An antibody Fv against a DUF1492 domain-containing protein

The starting design is an antibody Fv whose VH and VL loops rest against a mostly helical surface of the target, a DUF1492 domain-containing protein. All the structures and outcomes we discuss are computed, from an assessment of the predicted interface, and none is measured.

The target sequence is: MKKAVFLHMEAILRDYPKIDEYIKNRQNSAYYSIEDDRFIASLRWQKKCVTEVLLKTDFATKRVIDALYFQRNPNLTLEGVADHLHISRTNLYYKRNHFLETLRKELGW

The starting design is: VH: QVQLQESGGGLVNLGGSMTLSCVASGFTSDDTHISWVRQTPEKTLELVAAIIEKWNAIYYPDTLKGRVTISRDNAKKTLYLQMSSLNFEDTALYYCARTPDGTDYLVYWGQGTTVTVSS VL: DIELTQSPPSLPVSLGDQVSISCRSSQSLLNGYGDTRLHWYLQKPGQSPKLVIYKVSNRASGVPDRFSGSGSGTDFTLKISRVAAEDLGLYFCSQNDGARITFGSGTKLEIK

Here is the predicted structure of the unmutated complex.
Amino acid sequence: MKKAVFLHMEAILRDYPKIDEYIKNRQNSAYYSIEDDRFIASLRWQKKCVTEVLLKTDFATKRVIDALYFQRNPNLTLEGVADHLHISRTNLYYKRNHFLETLRKELGW
Amino acid sequence: QVQLQESGGGLVNLGGSMTLSCVASGFTSDDTHISWVRQTPEKTLELVAAIIEKWNAIYYPDTLKGRVTISRDNAKKTLYLQMSSLNFEDTALYYCARTPDGTDYLVYWGQGTTVTVSS
Amino acid sequence: DIELTQSPPSLPVSLGDQVSISCRSSQSLLNGYGDTRLHWYLQKPGQSPKLVIYKVSNRASGVPDRFSGSGSGTDFTLKISRVAAEDLGLYFCSQNDGARITFGSGTKLEIK
């Protein structure tokens, strides 16, 4: 996976807990336009794809994604997250990378 | 003690709607999943809906999409299944089932609630 | 969706028989971590399904050692070495891709 694509998948995951809020904010804008329709459609697609990947992901990997992206603690290193979850750094990277690759395929990237 | 109790079944008219309830207790985690699974008169088991409560991540099989809605009331520890446009193929025994903490396979099942669709 | 094909649909037995039930999936059940999520359930008359075997070969709590599971990829088997009366009922294989669950069509284990 190219670095730019990897970083984009990570950004989508960071937005996931807030996607409904982002959609509502755009729908309530006084300057609603066709570009807002396209933006909302993109957010709905992202939400759908992340949800589909979560639904088919094992428990241990879901814990990794939650800790890294959904409940992100900026004071924890990747090593700190791995230690908190009682897994090796190598296993954490493997689970993360597998999830991101699955998400890339689900999105069609 | 882990417990699941379904209710809300009964006789419903063709094309009608219903709501089933599942009261769940004795679970410590919300990042496993709860499922509605039905058993037809031919004894076939089918997933109807699943939810991972923590992220409100909901799955419906394609054959049921648009007619089924899963929702929850956290204060009552109750999961709801709403079904509309009922047809004869929806006649079944409906189970609420849940995975244990730290797993992804169903272990806990209620006793089921029967739905019968008639004309 | 992943389809699970069970055979036979009905299995008449005498108590004490050794029996095998087959489950075939439409695609490999091996996940990206080398894990295979194929499970076996027993439903006795008037009861909800009970887990017998999880992840191909692991017996659930309280399940006697006369039950064993095996298989890989797309072909799986449940064996019962000495069928007891409490083993009679409807057996299902099941797979899960996370929360996305499918079931086999069932095998009824019954007395001849």

Numbering runs sequentially along each chain and follows no antibody scheme. Binder residues carry VH or VL, and all others belong to the target.

CDR-H2 lies over L55, K62, D66 and F70, while CDR-H3 meets D58, F59 and K62. On the VL side, CDR-L1 reaches from D58 and T61 across to Y94, K95 and H98, and CDR-L3 runs beside E52, L55 and K56. Each step modifies the template, meaning the best design so far, and is compared with it.

We begin with VH K54→Y in CDR-H2, where the lysine forms a salt bridge with D66. The result is a large predicted loss, and the variant cannot be placed reliably on the target. Tyrosine has no positive charge to offer the aspartate, which probably explains the cost.

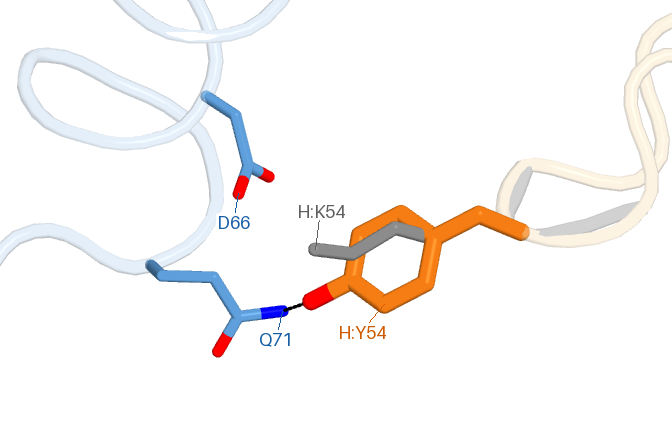
VH K54→Y beside target D66 and Q71, with the old side chain in gray, the new one in orange and target residues in blue. These views use one predicted model apiece and draw its polar contacts as dashes; the text follows the consensus of the predictions, so the two can differ.

Step two combines VH D31→V, VH I52→S, VH G102→S and VH T103→A. The isoleucine packs against L55 and K62, the aspartate rests on F59, and the other two only graze F59. By the score this is far inferior, with no dependable binding mode. Serine may leave a gap where the isoleucine sat, but we cannot separate that from the other substitutions.

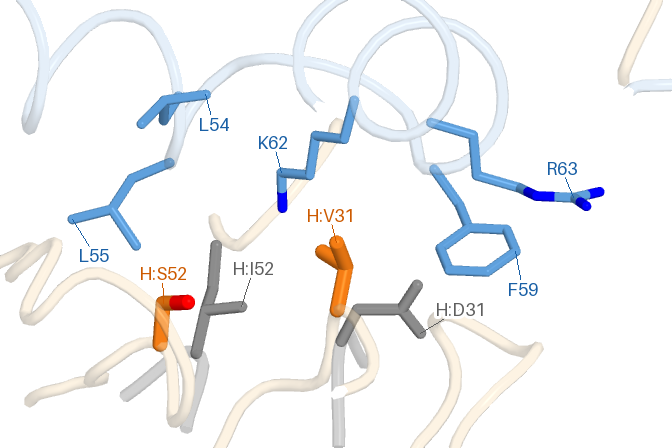
VH D31→V and VH I52→S with target L55, F59 and K62.

Next comes VL G98→W, at a CDR-L3 glycine that brushes L55, K56 and T57. The predicted loss is large, and the complex has no clear arrangement. There may be no room for an indole so near the target, or the loop may need the backbone freedom of glycine.

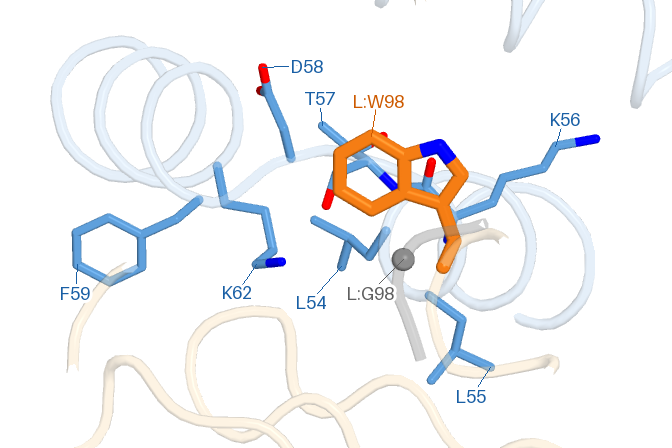
VL G98→W laid onto the template's pose, near target L55, K56 and T57.

Step four is VH W55→D. This CDR-H2 tryptophan lies against K62, D66 and F70 and hydrogen bonds to D66. The variant is far inferior and finds no convincing position. Aspartate removes the aromatic surface and puts a negative charge near D66, and both changes are likely to hurt.

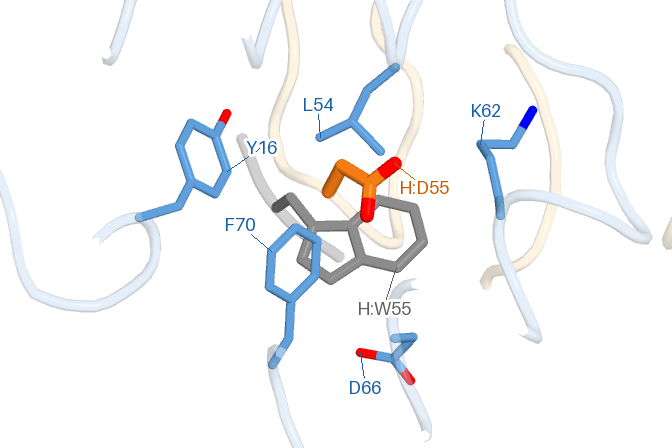
VH W55→D laid onto the template's pose, with target K62, D66 and F70.

Now we take VH K54→R, VH A57→N, VL A99→F and VL R100→G together. The lysine pairs with D66, both alanines touch L55, and VL A99 also makes a backbone hydrogen bond to it. VL R100 pairs with E52, though it sits near the like charge of K56. We get a large predicted loss and an uncertain pose. Losing the E52 salt bridge and crowding L55 are both plausible causes, and the step says little about arginine at VH 54 by itself.

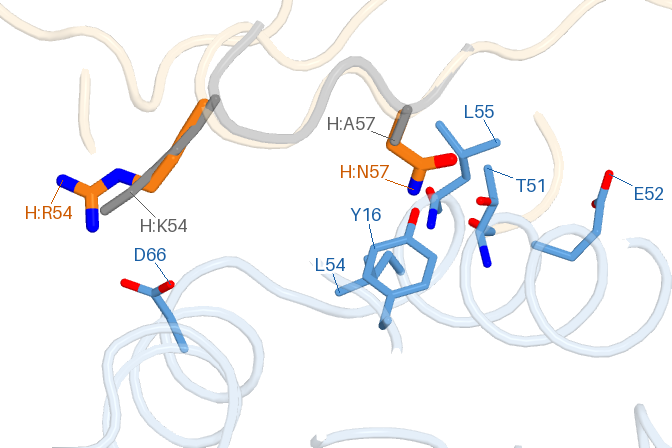
VH A57→N and VH K54→R laid onto the template's pose, with target T51, L55 and D66.

Step six moves to CDR-L1 with VL Y33→I. The tyrosine packs against D58, K95 and H98, and hydrogen bonds to T61. This one is inferior by the score, and its placement is unreliable. A shorter, branched side chain probably cannot cover this patch as a flat ring does.

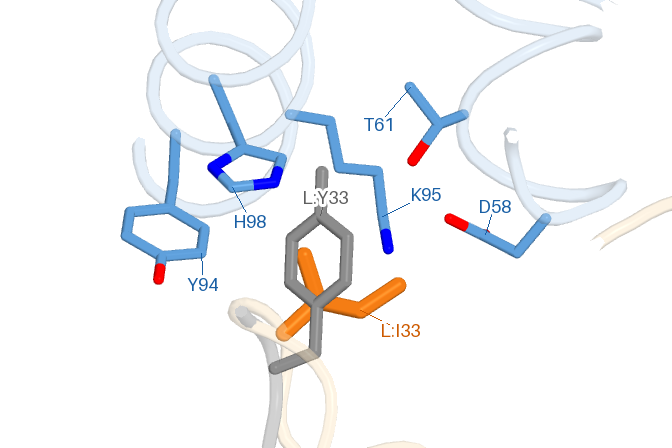
VL Y33→I among target D58, T61, K95 and H98.

Step seven brings VH D104→W, VL R37→H, VL D97→P and VL G98→L. VH D104 touches D58 and F59, hydrogen bonds to the F59 backbone and pairs with K62. VL R37 forms a salt bridge with D58, VL D97 rests on K56, and the glycine sits lightly beside L55 to T57. A large predicted loss follows, without a trustworthy pose. The set gives up salt bridges in the middle of the site and may reshape CDR-L3, so there are several suspects.

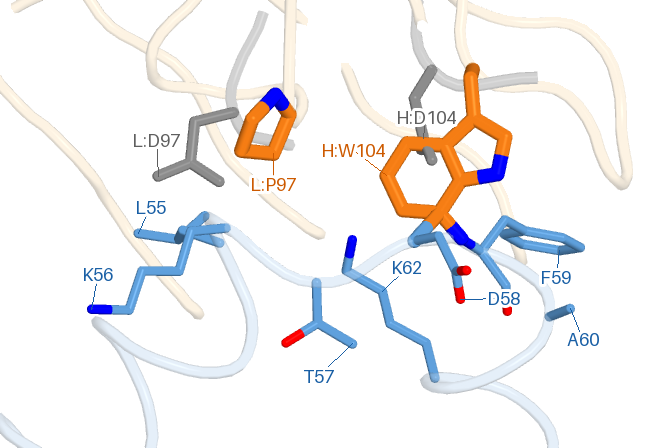
VH D104→W and VL D97→P with target K56, D58, F59 and K62.

Then we have VH I52→K alone, replacing the side chain that packs on L55 and K62. The design comes out far inferior, with no settled orientation. The likely problem is a positive charge brought up against a leucine and another lysine, where nonpolar carbon fits more naturally.

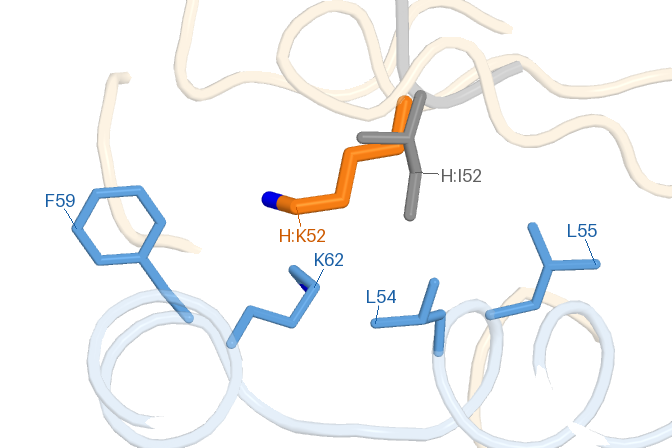
VH I52→K laid onto the template's pose, near target L55 and K62.

Step nine joins VH W55→D with VH I58→N, VH Y59→H and VL Y33→E. The tryptophan covers K62, D66 and F70, the isoleucine skims T51 and L55, and VH Y59 packs on L55. VL Y33 lies among D58, T61, K95 and H98. The predicted loss is large and the pose unresolved. VH W55→D is already costly alone, so we learn little about its companions.

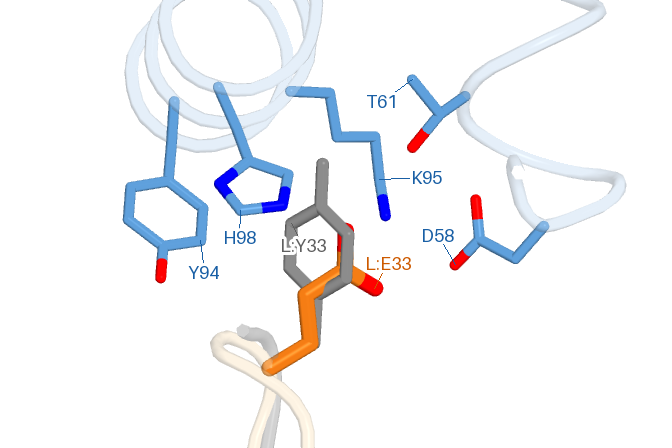
VL Y33→E laid onto the template's pose, with target D58, T61, K95 and H98.

Step ten is VL D97→E, lengthening the CDR-L3 aspartate that packs against K56. This gives a large predicted gain and becomes the template. The glutamate itself makes only glancing contact with K56, but the interface shifts around it. VH A57 moves from L55 to T51, VH Y59 picks up E52, and VH I52 leaves K62. VL R37 trades its D58 salt bridge for a hydrogen bond to the K56 backbone. Perhaps the Fv seats better overall, since the glutamate's own contacts do not explain the gain.

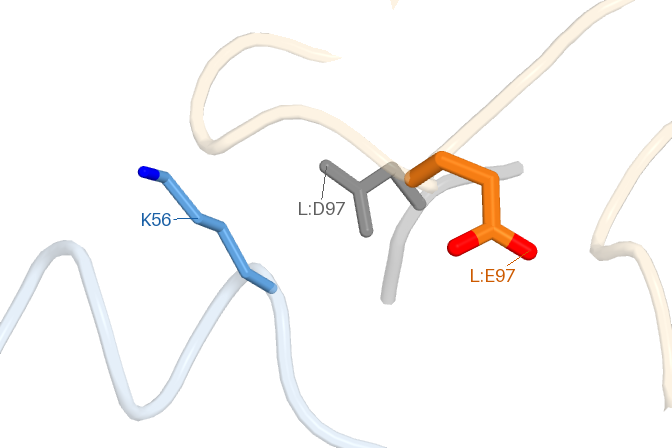
VL D97→E beside target K56.

On this template we try VH N56→S, VH I58→M, VL Y33→R and VL A99→Q. The asparagine is just within reach of D20 and K47, and the isoleucine of T51. The tyrosine now packs on D58, T61 and H98, and the alanine on E52, L55 and K56. The score puts the variant far below the template, and no firm pose emerges. Putting polar side chains at both VL packing positions may be responsible, though neither substitution is isolated.

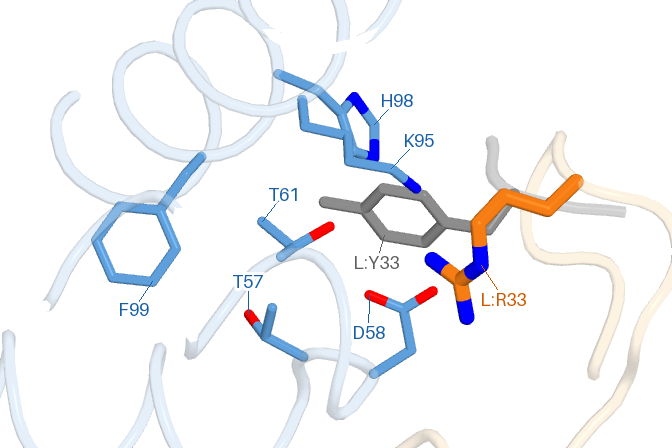
VL Y33→R laid onto the template's pose, with target D58, T61 and H98.

Step twelve is VH D31→E, VH H33→F, VH G102→L and VL A99→L. The aspartate rests on F59, the histidine and glycine graze K62 and F59 respectively, and the alanine lies against E52, L55 and K56. Here we see a large predicted loss, with the docking left in doubt. Every replacement is bigger than the original, so crowding is a reasonable guess, but we cannot say where.

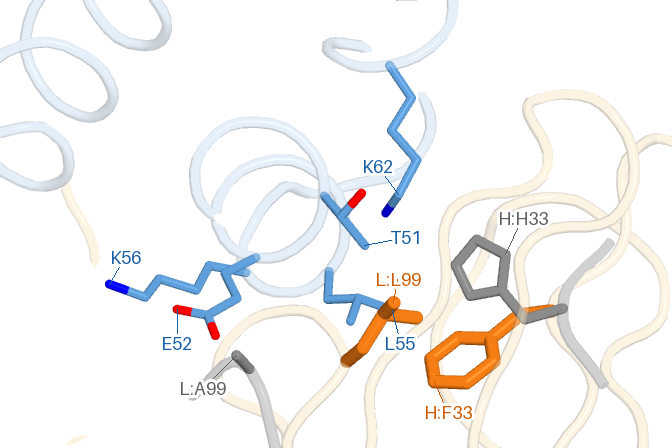
VL A99→L and VH H33→F laid onto the template's pose, with target E52, L55, K56 and K62.

Step thirteen, VL Y33→F, removes the hydroxyl from the ring that packs on D58, T61 and H98. The variant is superior by the score, and we carry it forward along with VL E97. The phenylalanine lies against T57, T61, H98, F99 and T102. Nearby, VL N31 gains hydrogen bonds with the K56 backbone and with H98, and VL R37 gains one with the T57 backbone. Taken with the isoleucine result, this suggests that the ring is what matters, and that it nestles more easily without the hydroxyl.

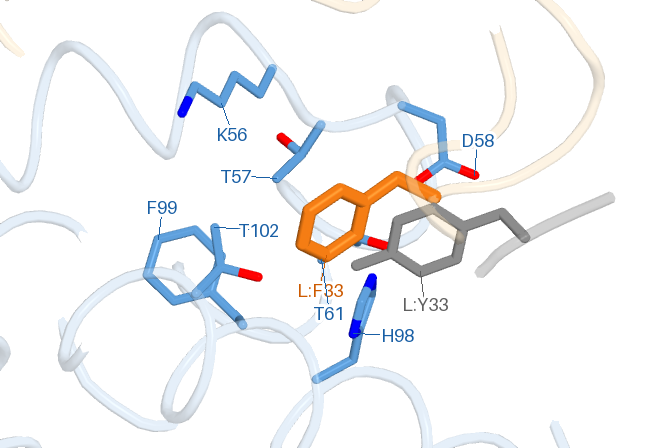
VL Y33→F with target T57, T61, H98, F99 and T102.

We turn to VL N96→S, at a CDR-L3 asparagine that only brushes L55 and K56. The design is far inferior to the template. Serine keeps no consistent contact with the target. VH I52 regains K62, and VH D104 regains F59 and K62, but VH H33 leaves K62, VH Y59 leaves E52, and VL N31 loses its bond to K56. The asparagine may help hold the loop in shape, as its direct contacts seem too light to account for the loss.

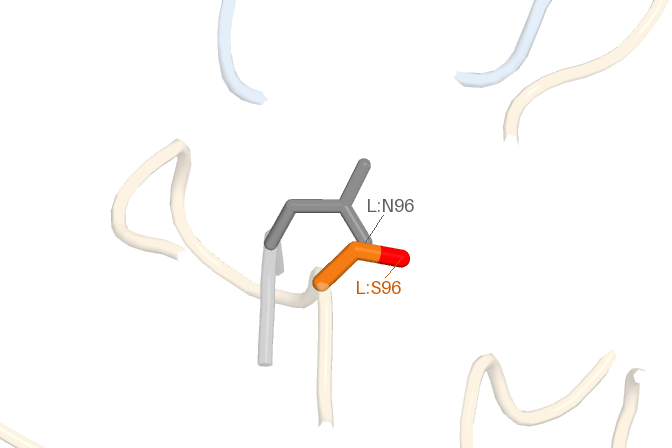
VL N96→S, with no target residue close enough to be drawn.

Step fifteen is VH W55→Y. In this template the tryptophan packs on L54, K62, D66 and F70 and hydrogen bonds to D66. The outcome is a large predicted loss. Tyrosine keeps that hydrogen bond, touches L54 and F70 and reaches Y16, but no longer packs on K62 or D66. Elsewhere, VL R37 comes near the like charge of K62, while VH H33 loses K62, VL N31 its bond to H98 and VL A99 its contact with K56. With these neighbours, the smaller ring seems to support a poorer fit.

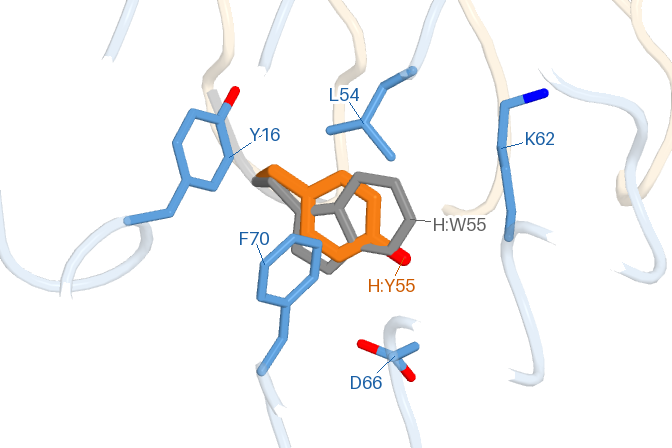
VH W55→Y with target Y16, L54, K62, D66 and F70.

Step sixteen combines VH W55→Y with VH T103→R, VL G32→P and VL A99→V. The tryptophan again spans L54, K62, D66 and F70. The threonine grazes F59, the glycine grazes Y94 and H98, and the alanine packs on E52 and K56. Together they are superior by the score, and all four enter the template.

VH Y55 now packs on L54 and F70 with no bond to D66, and VH R103 remains at the edge of F59. VL P32 packs on H98 and hydrogen bonds through its backbone to Y94. VL V99 packs on L55 and makes a backbone hydrogen bond with it. VH I52, VH A57 and VH D104 recover K62, L55 and F59 respectively, while VH H33, VH A57 and VH Y59 let go of K62, T51 and E52. Since the tyrosine alone is a predicted loss, its companions presumably compensate. Proline may stiffen CDR-L1 and valine may fit L55 snugly, but neither can be credited separately.

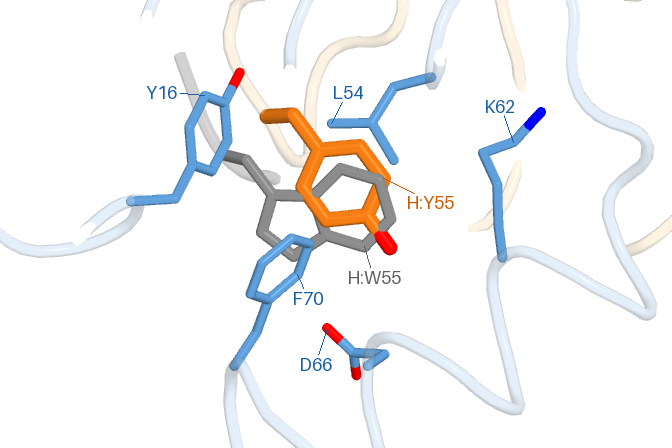
VH W55→Y with target L54, K62, D66 and F70.

That design is the best overall, far superior to the start by the score and with a confidently predicted interface. It carries VH W55→Y, VH T103→R, VL G32→P, VL Y33→F, VL D97→E and VL A99→V.

Its sequence is: VH: QVQLQESGGGLVNLGGSMTLSCVASGFTSDDTHISWVRQTPEKTLELVAAIIEKYNAIYYPDTLKGRVTISRDNAKKTLYLQMSSLNFEDTALYYCARTPDGRDYLVYWGQGTTVTVSS VL: DIELTQSPPSLPVSLGDQVSISCRSSQSLLNPFGDTRLHWYLQKPGQSPKLVIYKVSNRASGVPDRFSGSGSGTDFTLKISRVAAEDLGLYFCSQNEGVRITFGSGTKLEIK

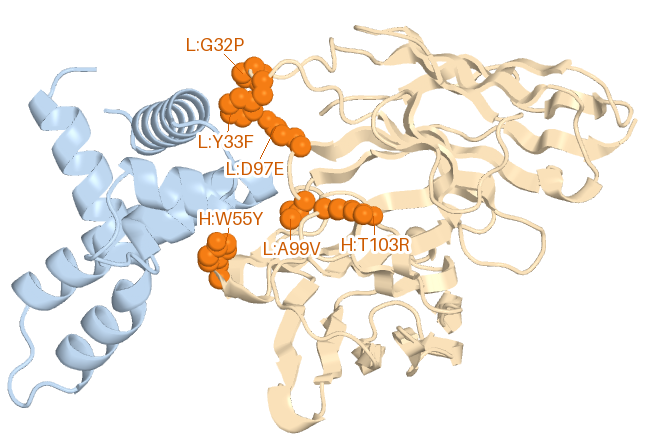
The whole final complex, with the target in pale blue, the binder in pale orange and the side chains that differ from the start as orange spheres.

So what does this target want? The predictions favor nonpolar packing around L55, supplied by VH I52, VH A57, VH Y59 and VL V99. They favor an aromatic ring at VL 33 near H98, preferably phenylalanine, and another at VH 55 over L54 and F70. That one is tryptophan when changed alone, with tyrosine doing well only in the company we just saw.

Around this packing, the best model pairs VH K54 with D66, VL R37 with D58 and VL R100 with E52, and VH D104 holds the F59 backbone. Of these, only the lysine is tested alone. In CDR-L3, the predictions favor asparagine at VL 96, glutamate at VL 97 and glycine at VL 98, even though their direct contacts are modest. They argue against a positive charge at VH 52, losing the one at VH 54, an acid at VH 55, losing the ring at VL 33, and a bulky side chain at VL 98.